# Nanobody recognition of an Acinetobacter molybdopterin synthase subunit

The surface covered by this nanobody, on the catalytic subunit of Acinetobacter molybdopterin synthase, comprised a loop near the N-terminus, a neighbouring stretch rich in acidic residues, and a helix and strand bearing basic and hydrophobic side chains. All structures and outcomes described here were computed, and none was measured.

Target sequence: MNQNKTQLKQFKRVQNNPLLQEFFDDIQSFPECGGIAVFMGTVRNHHNGKQVKSLQYTAYVPLAEKLIRQIEIEVQKKFGVSYIRVVHRVGLLEIGEMAIIAICYAPHRKEAFAACEEAVERVKHEAPIWKLEFYMDGSSQHVEGCCIRTD

Starting nanobody: QVQLQESGGGLVQAGGSLRLSCAASGRTFRIEYMGWFRQAPGKEREFVAAVDLEDDSTYYADSVKGRFTISRDNAKNTVFLQMNSLKPEDTAVYYCAGSFRLLLDFNPEKYNYWGKGTQVTVSS

Residues are numbered sequentially along each chain, without an antibody numbering scheme. Every mutation was in the nanobody, and each mutant was compared with its parent, the best design up to that point.

## Phe100→His and Arg101→Gly

In CDR3, Phe100 lay against target Asp26, Ser29, Phe30 and Tyr83, while Arg101 touched target Phe30 and formed a salt bridge with target Glu32. The mutant ranked far lower, and no reliable binding arrangement emerged. A smaller, polar ring and a deleted side chain may both have weakened the hold around target Phe30.

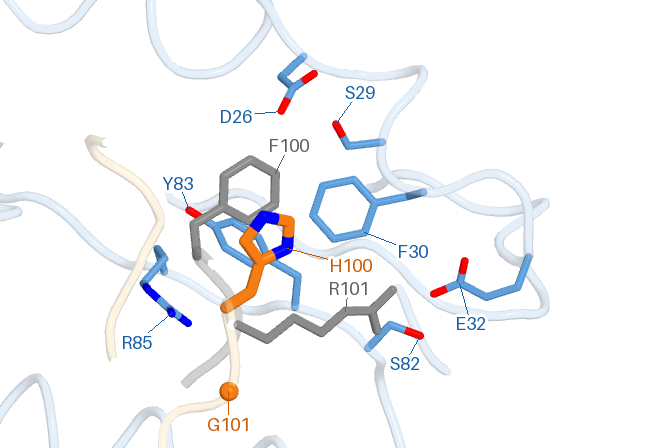
Phe100→His and Arg101→Gly near target Asp26, Phe30, Glu32 and Tyr83, with old side chains gray, new ones orange and target residues blue. Throughout, dashed lines are the polar contacts of just the one model drawn; the discussion ignores those that don't recur across predictions.

## Glu32→Asp and Arg101→Trp

The nanobody's Glu32, in CDR1, paired with target Arg13, Arg69 and Arg85, and Arg101 paired with the target's own Glu32. Computed binding dropped steeply, leaving the pose uncertain. Aspartate has a shorter reach and tryptophan no charge, so either set of salt bridges could have suffered.

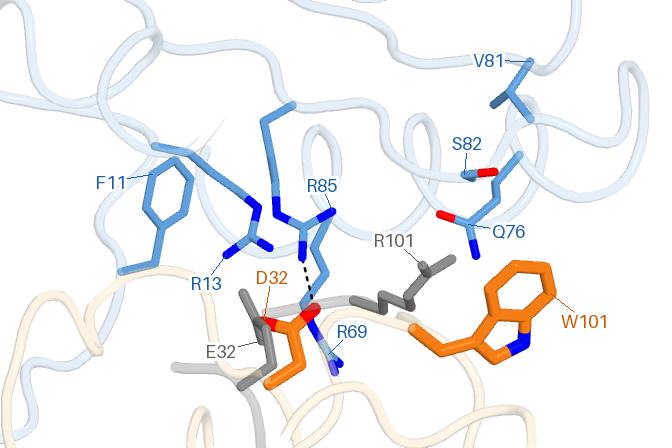
Glu32→Asp and Arg101→Trp, shown with target Arg13, Arg69 and Arg85.

## Asp52→Ser and Leu53→Tyr

In CDR2, Asp52 only grazed target Arg69, and Leu53 rested on target Leu8. This mutant came out far behind in the prediction and could not be placed reliably. Tyrosine may have crowded Leu8, though the lost negative charge could also have mattered.

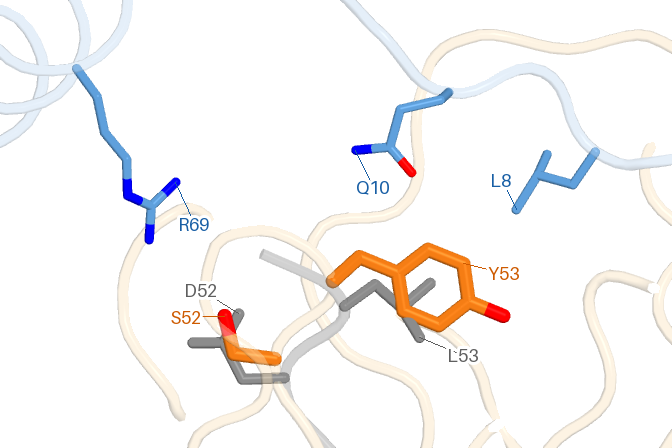
Asp52→Ser and Leu53→Tyr beside target Leu8, Gln10 and Arg69.

## Asp52→Glu and Phe100→His

These mutations lengthened Asp52, on the fringe of target Arg69, and replaced the phenyl ring lying against target Phe30 and Tyr83. The modelled interface deteriorated severely and had no dependable geometry. Histidine had now featured in two poor mutants, but never alone.

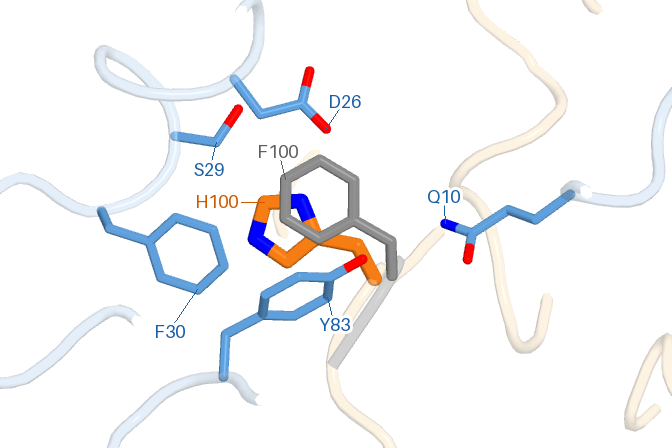
Phe100→His among target Asp26, Ser29, Phe30 and Tyr83.

## Arg30→Tyr and Phe100→Arg

Arg30 of CDR1 touched target Phe11, formed a salt bridge with Asp26, and hydrogen-bonded to Tyr83 and the Glu22 backbone. Phe100 also contacted target Asp26 and Tyr83. The mutant ranked lower, with its placement unresolved. Exchanging charged and aromatic side chains perhaps disturbed this shared patch.

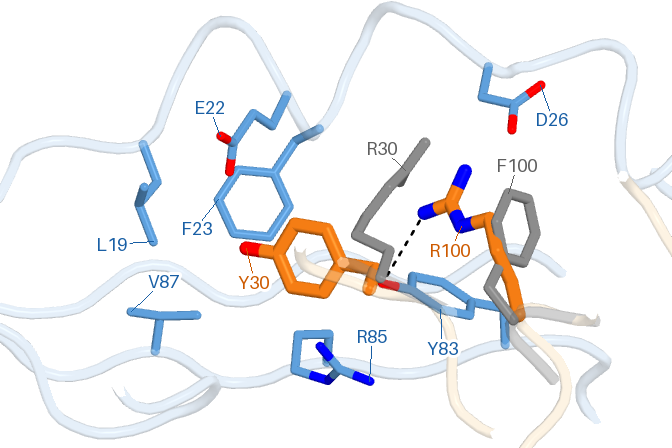
Arg30→Tyr and Phe100→Arg near target Glu22, Asp26 and Tyr83.

## Arg30→Met

This mutation alone removed the group linking position 30 to target Glu22, Asp26 and Tyr83. Computed binding went down, and no trustworthy pose was found. In this parent, a flexible hydrophobic chain apparently could not make up for those polar contacts.

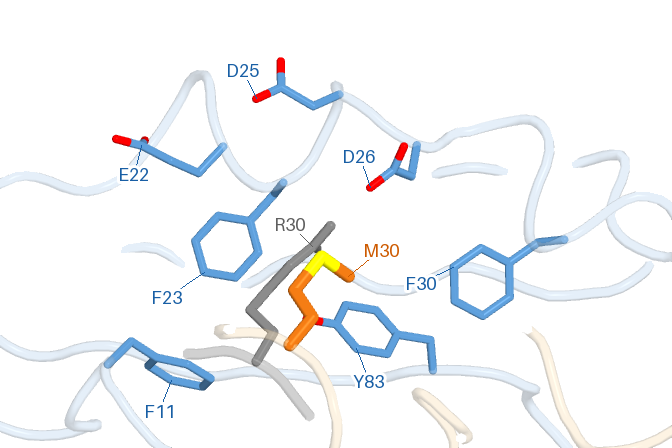
Arg30→Met with target Phe11, Glu22, Asp26 and Tyr83.

## Thr28→Leu

Thr28 of CDR1 ran alongside the target's N-terminal loop, making a main-chain hydrogen bond with Lys5 and further bonds to the backbone of Thr6 and Gln7. The modelled interface improved greatly. Leu28 kept the Lys5 bond and packed against target Thr6, Gln7 and Leu8. Burying nonpolar surface there was probably worth more than threonine's exposed hydrogen bonds. This mutant became the parent.

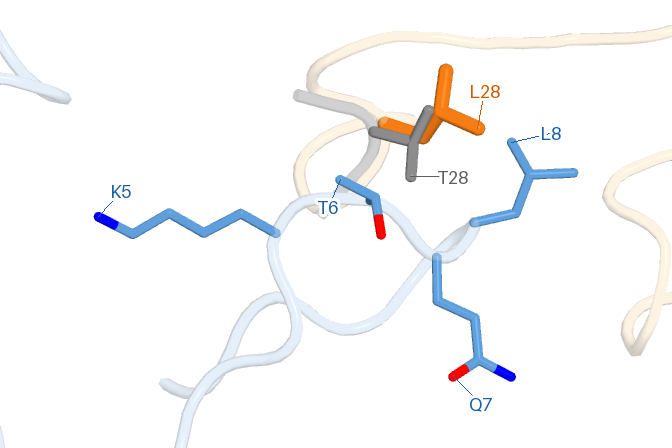
Thr28→Leu along target Lys5, Thr6, Gln7 and Leu8.

## Leu28→Thr and Phe100→His

Leu28, lying on target residues Thr6 to Leu8, reverted to threonine, and histidine replaced Phe100 beside target Phe30 and Tyr83. The result ranked far lower and lacked a credible pose. The reversion presumably surrendered the earlier gain. Since this sequence differed from the start only by His100, histidine itself also seemed to unsettle the complex.

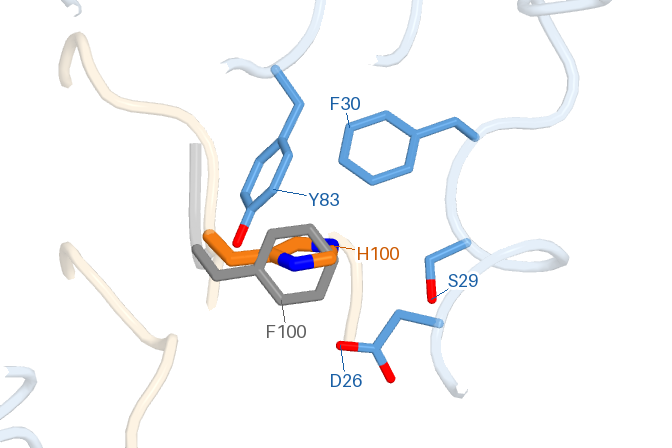
Phe100→His facing target Asp26, Ser29, Phe30 and Tyr83.

## Arg27→Asp and Glu32→Gln

In the parent's CDR1, Arg27 paired with target Glu22 and Asp25, and Glu32 with target Lys9, Arg13, Arg69 and Arg85. Computed binding fell sharply. Asp27 sat near the like charge of target Asp25, while Gln32 offered only hydrogen bonds, to target Gln10 and Arg85. CDR2 gained salt bridges, but CDR3 lost contacts with target Phe30, Arg69 and Arg85. Poorer charge matching at either mutated site was a likely cause.

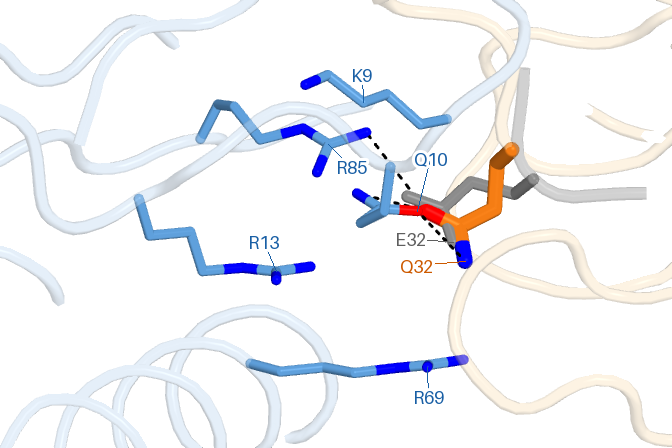
Glu32→Gln among target Lys9, Gln10, Arg13, Arg69 and Arg85.

## Arg27→Asn and Asn112→Arg

Here Arg27 gave up the charge facing target Glu22 and Asp25, and arginine replaced Asn112 of CDR3, which hydrogen-bonded to the backbone of target Ser29. The prediction put this mutant behind its parent. Asn27 merely brushed target Lys5 and Asp25, and Arg112 leaned on Ser29 without the hydrogen bond. A new salt bridge from Asp52 to target Arg69 apparently did not offset these losses.

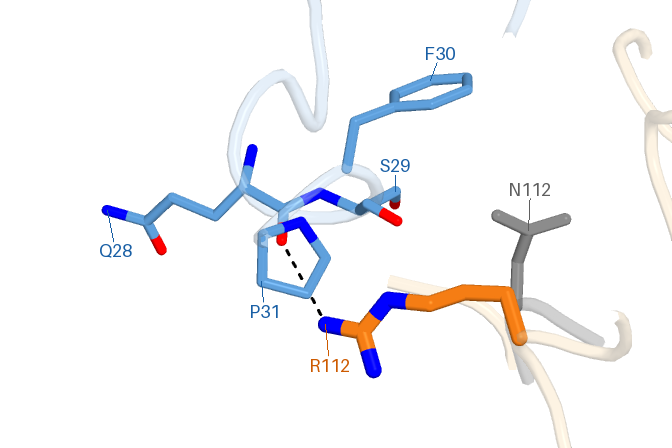
Asn112→Arg beside target Gln28, Ser29, Phe30 and Pro31.

## Leu102→Glu and Leu103→Tyr

Both CDR3 leucines touched Ile73 on the target's helix, and Leu102 also met target Arg69, Glu72 and Arg85. The modelled interface deteriorated markedly, with no settled pose. Despite the nearby arginines, a carboxylate may have been ill suited to Ile73 and Glu72, and tyrosine may have been too bulky.

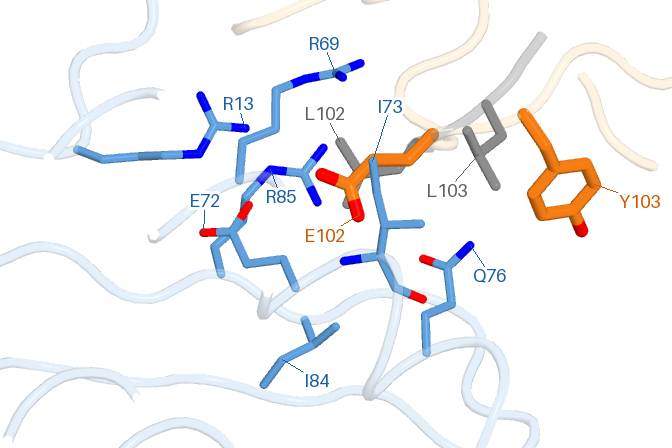
Leu102→Glu and Leu103→Tyr, laid onto the parent's pose, near target Arg69, Glu72, Ile73 and Arg85.

## Phe29→Ser and Ile31→Pro

Phe29 of CDR1 nestled among target Gln3, Lys5, Gln10 and Phe11 and shared main-chain hydrogen bonds with that loop, while Ile31 touched target Leu8. The mutant ranked much lower, and its docking was uncertain. Serine removed a large nonpolar surface, and proline could have distorted CDR1.

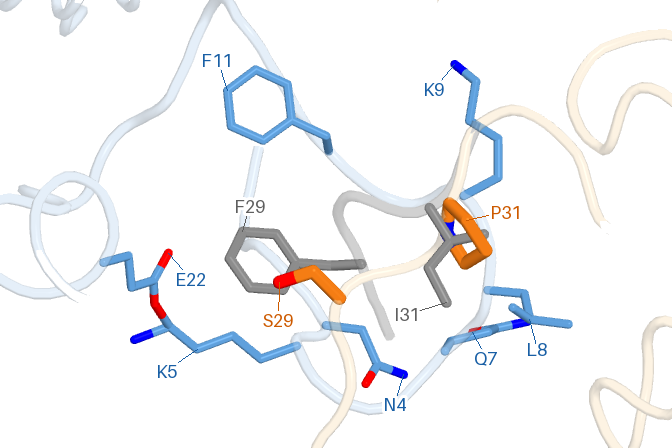
Phe29→Ser and Ile31→Pro, laid onto the parent's pose, with target Lys5, Leu8 and Phe11.

## Leu28→Phe and Arg30→Leu

Leu28 covered target Thr6, Gln7 and Leu8, and Arg30 bonded to target Asp26 and the Glu22 backbone. This pair came out well behind in the prediction. Phe28 made no persistent contact, Leu30 touched only target Phe11, and neighbouring Phe29 lost target Gln3 and Lys5. New contacts formed from Asp52 to target Arg69 and from Leu102 to target Gln76. The rigid ring perhaps fitted the loop poorly, but the lost arginine could equally have contributed.

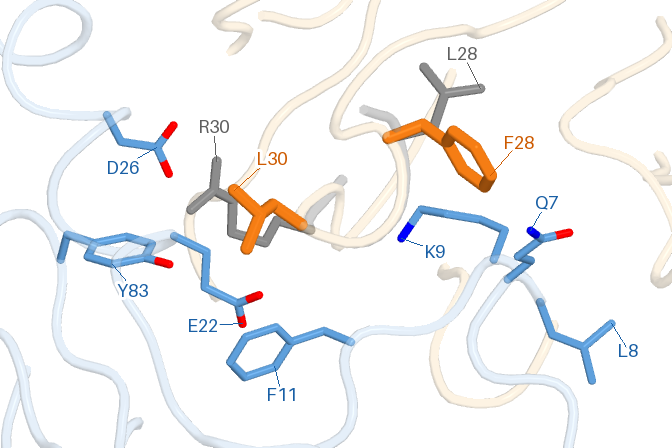
Leu28→Phe and Arg30→Leu near target Gln7, Leu8, Phe11 and Asp26.

## Arg30→Ser and Phe100→His

Both original residues contacted target Asp26, Arg30 through a salt bridge and Phe100 through packing. Computed binding went down a long way, and no convincing pose remained. Serine was probably too short to replace arginine's contacts, and histidine again accompanied a poor result.

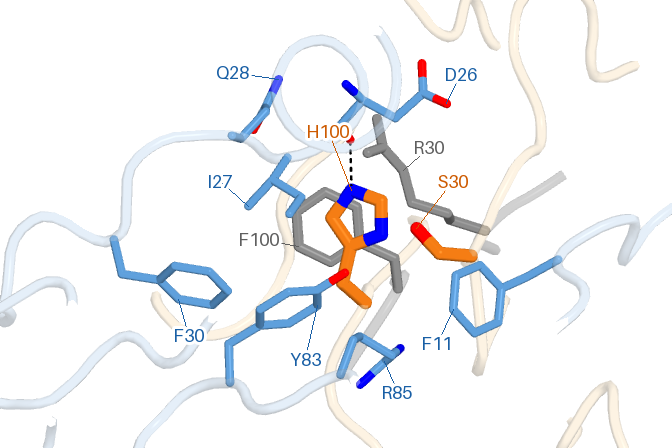
Arg30→Ser and Phe100→His around target Phe11, Asp26, Phe30 and Tyr83.

## Phe29→Glu and Leu102→Trp

Phe29 sat against target Phe11 and the N-terminal loop, while Leu102 lay among target Arg69, Glu72, Ile73 and Arg85. The modelled interface became much worse, and the nanobody's position was left in doubt. A charge in place of the ring, or excess bulk against the helix, could account for this.

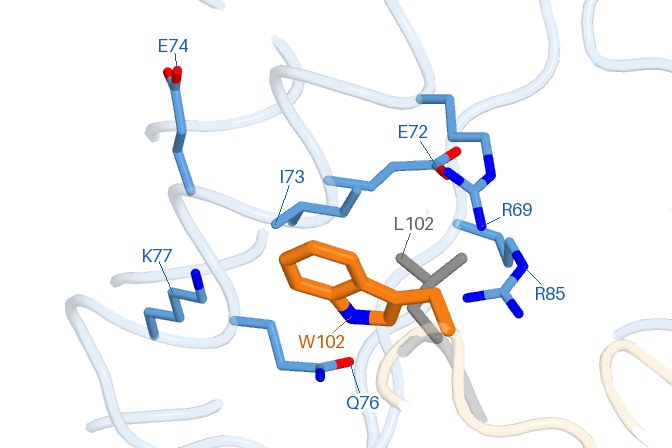
Leu102→Trp, laid onto the parent's pose, beside target Arg69, Glu72, Ile73 and Arg85.

## Glu54→Trp and Phe100→Lys

Glu54 of CDR2 formed salt bridges with target Lys9 and Arg69, and Phe100 lay on target Asp26, Ser29, Phe30 and Tyr83. The mutant ranked higher. Trp54 spread over target Gln10, Glu65, Lys66 and Arg69 and made a backbone hydrogen bond to Gln10. Lys100 retained the packing on Ser29, Phe30 and Tyr83, adding a salt bridge to Asp26 and a hydrogen bond to Ser29.

Broader packing plausibly outweighed the lost salt bridges, which included one between nanobody Glu32 and target Arg69. Neither mutation was tested alone, and Arg100 had appeared in a lower-ranked pair, so positive charge at 100 could not be credited by itself. Both mutations were carried forward.

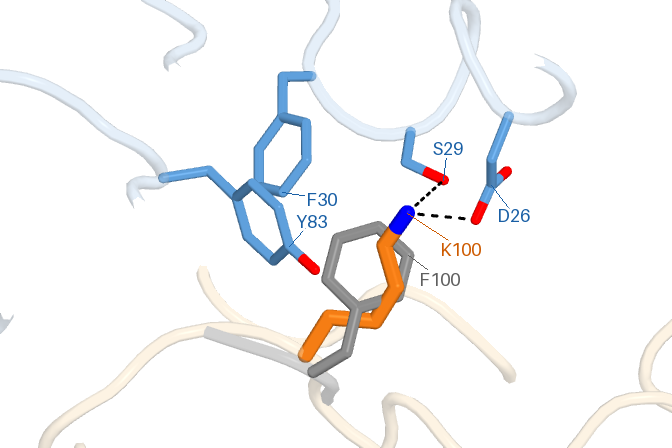
Phe100→Lys among target Asp26, Ser29, Phe30 and Tyr83.

## Arg27→Lys and Arg30→Met

In the new parent, Arg27 paired with target Glu22 and Asp25. Arg30 paired with target Asp25 and Asp26, touched Phe23, and bonded to the backbone of Glu22 and Phe23. Computed binding went up. Lys27 kept the Asp25 salt bridge, and Met30 settled against target Phe11, Glu22 and Phe23. Asn112 gained packing on target Ser29, while Lys100 lost its hydrogen bond there.

Met30 had lowered the ranking of the starting design, so its effect seemed to depend on context. Leu28 may have steadied CDR1, Lys100 may have made arginine's charge dispensable, or Lys27 may have supplied the gain. Both mutations were kept.

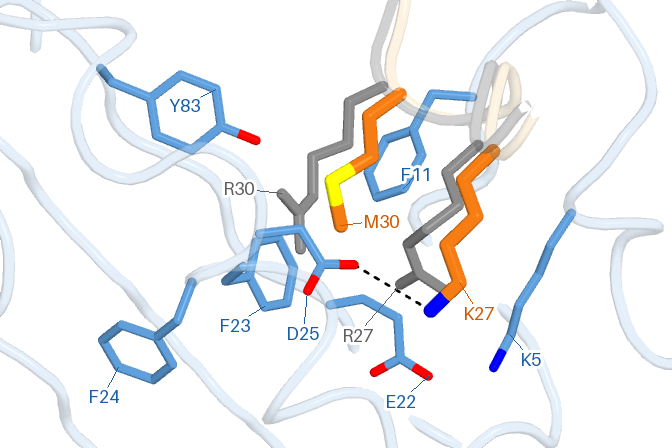
Arg27→Lys and Arg30→Met with target Phe11, Glu22, Phe23 and Asp25.

## The resulting design

The best design combined Arg27→Lys, Thr28→Leu, Arg30→Met, Glu54→Trp and Phe100→Lys. It ranked far higher than the start, and its interface was predicted with confidence, although the Lys100 salt bridge to target Asp26 was absent from the final model.

Final nanobody: QVQLQESGGGLVQAGGSLRLSCAASGKLFMIEYMGWFRQAPGKEREFVAAVDLWDDSTYYADSVKGRFTISRDNAKNTVFLQMNSLKPEDTAVYYCAGSKRLLLDFNPEKYNYWGKGTQVTVSS

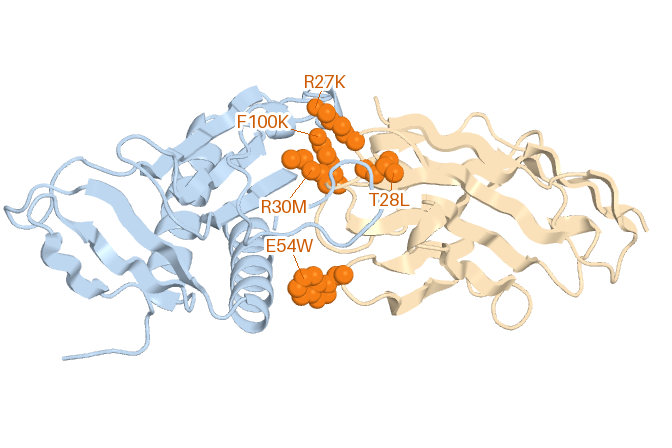
The final complex, with the target pale blue, the nanobody pale orange and side chains differing from the start as orange spheres.

## What the target asked of a binder

The predictions favored nonpolar packing along the target's N-terminal loop, with nanobody Leu28, Ile31, Met34 and Leu53 gathered around target Leu8, and Phe29 against target Phe11. Leucine at 28 was the only gain traced to a single mutation.

They also favored matched charges: a cation at nanobody position 27 for target Asp25, glutamate at 32 for target Arg13 and Arg85, and arginine at 101 for target Glu32. Leucines at 102 and 103 covered target Ile73. Tryptophan at 54 together with lysine at 100 was preferred, while position 30 accepted methionine only alongside other changes.

The computed results argued most consistently against histidine at 100. With less certainty, because the mutations came in pairs, they discouraged removing the charges at 27, 32 or 101, shortening Glu32, making position 29 polar, and placing aromatic rings at 28, 53, 102 or 103.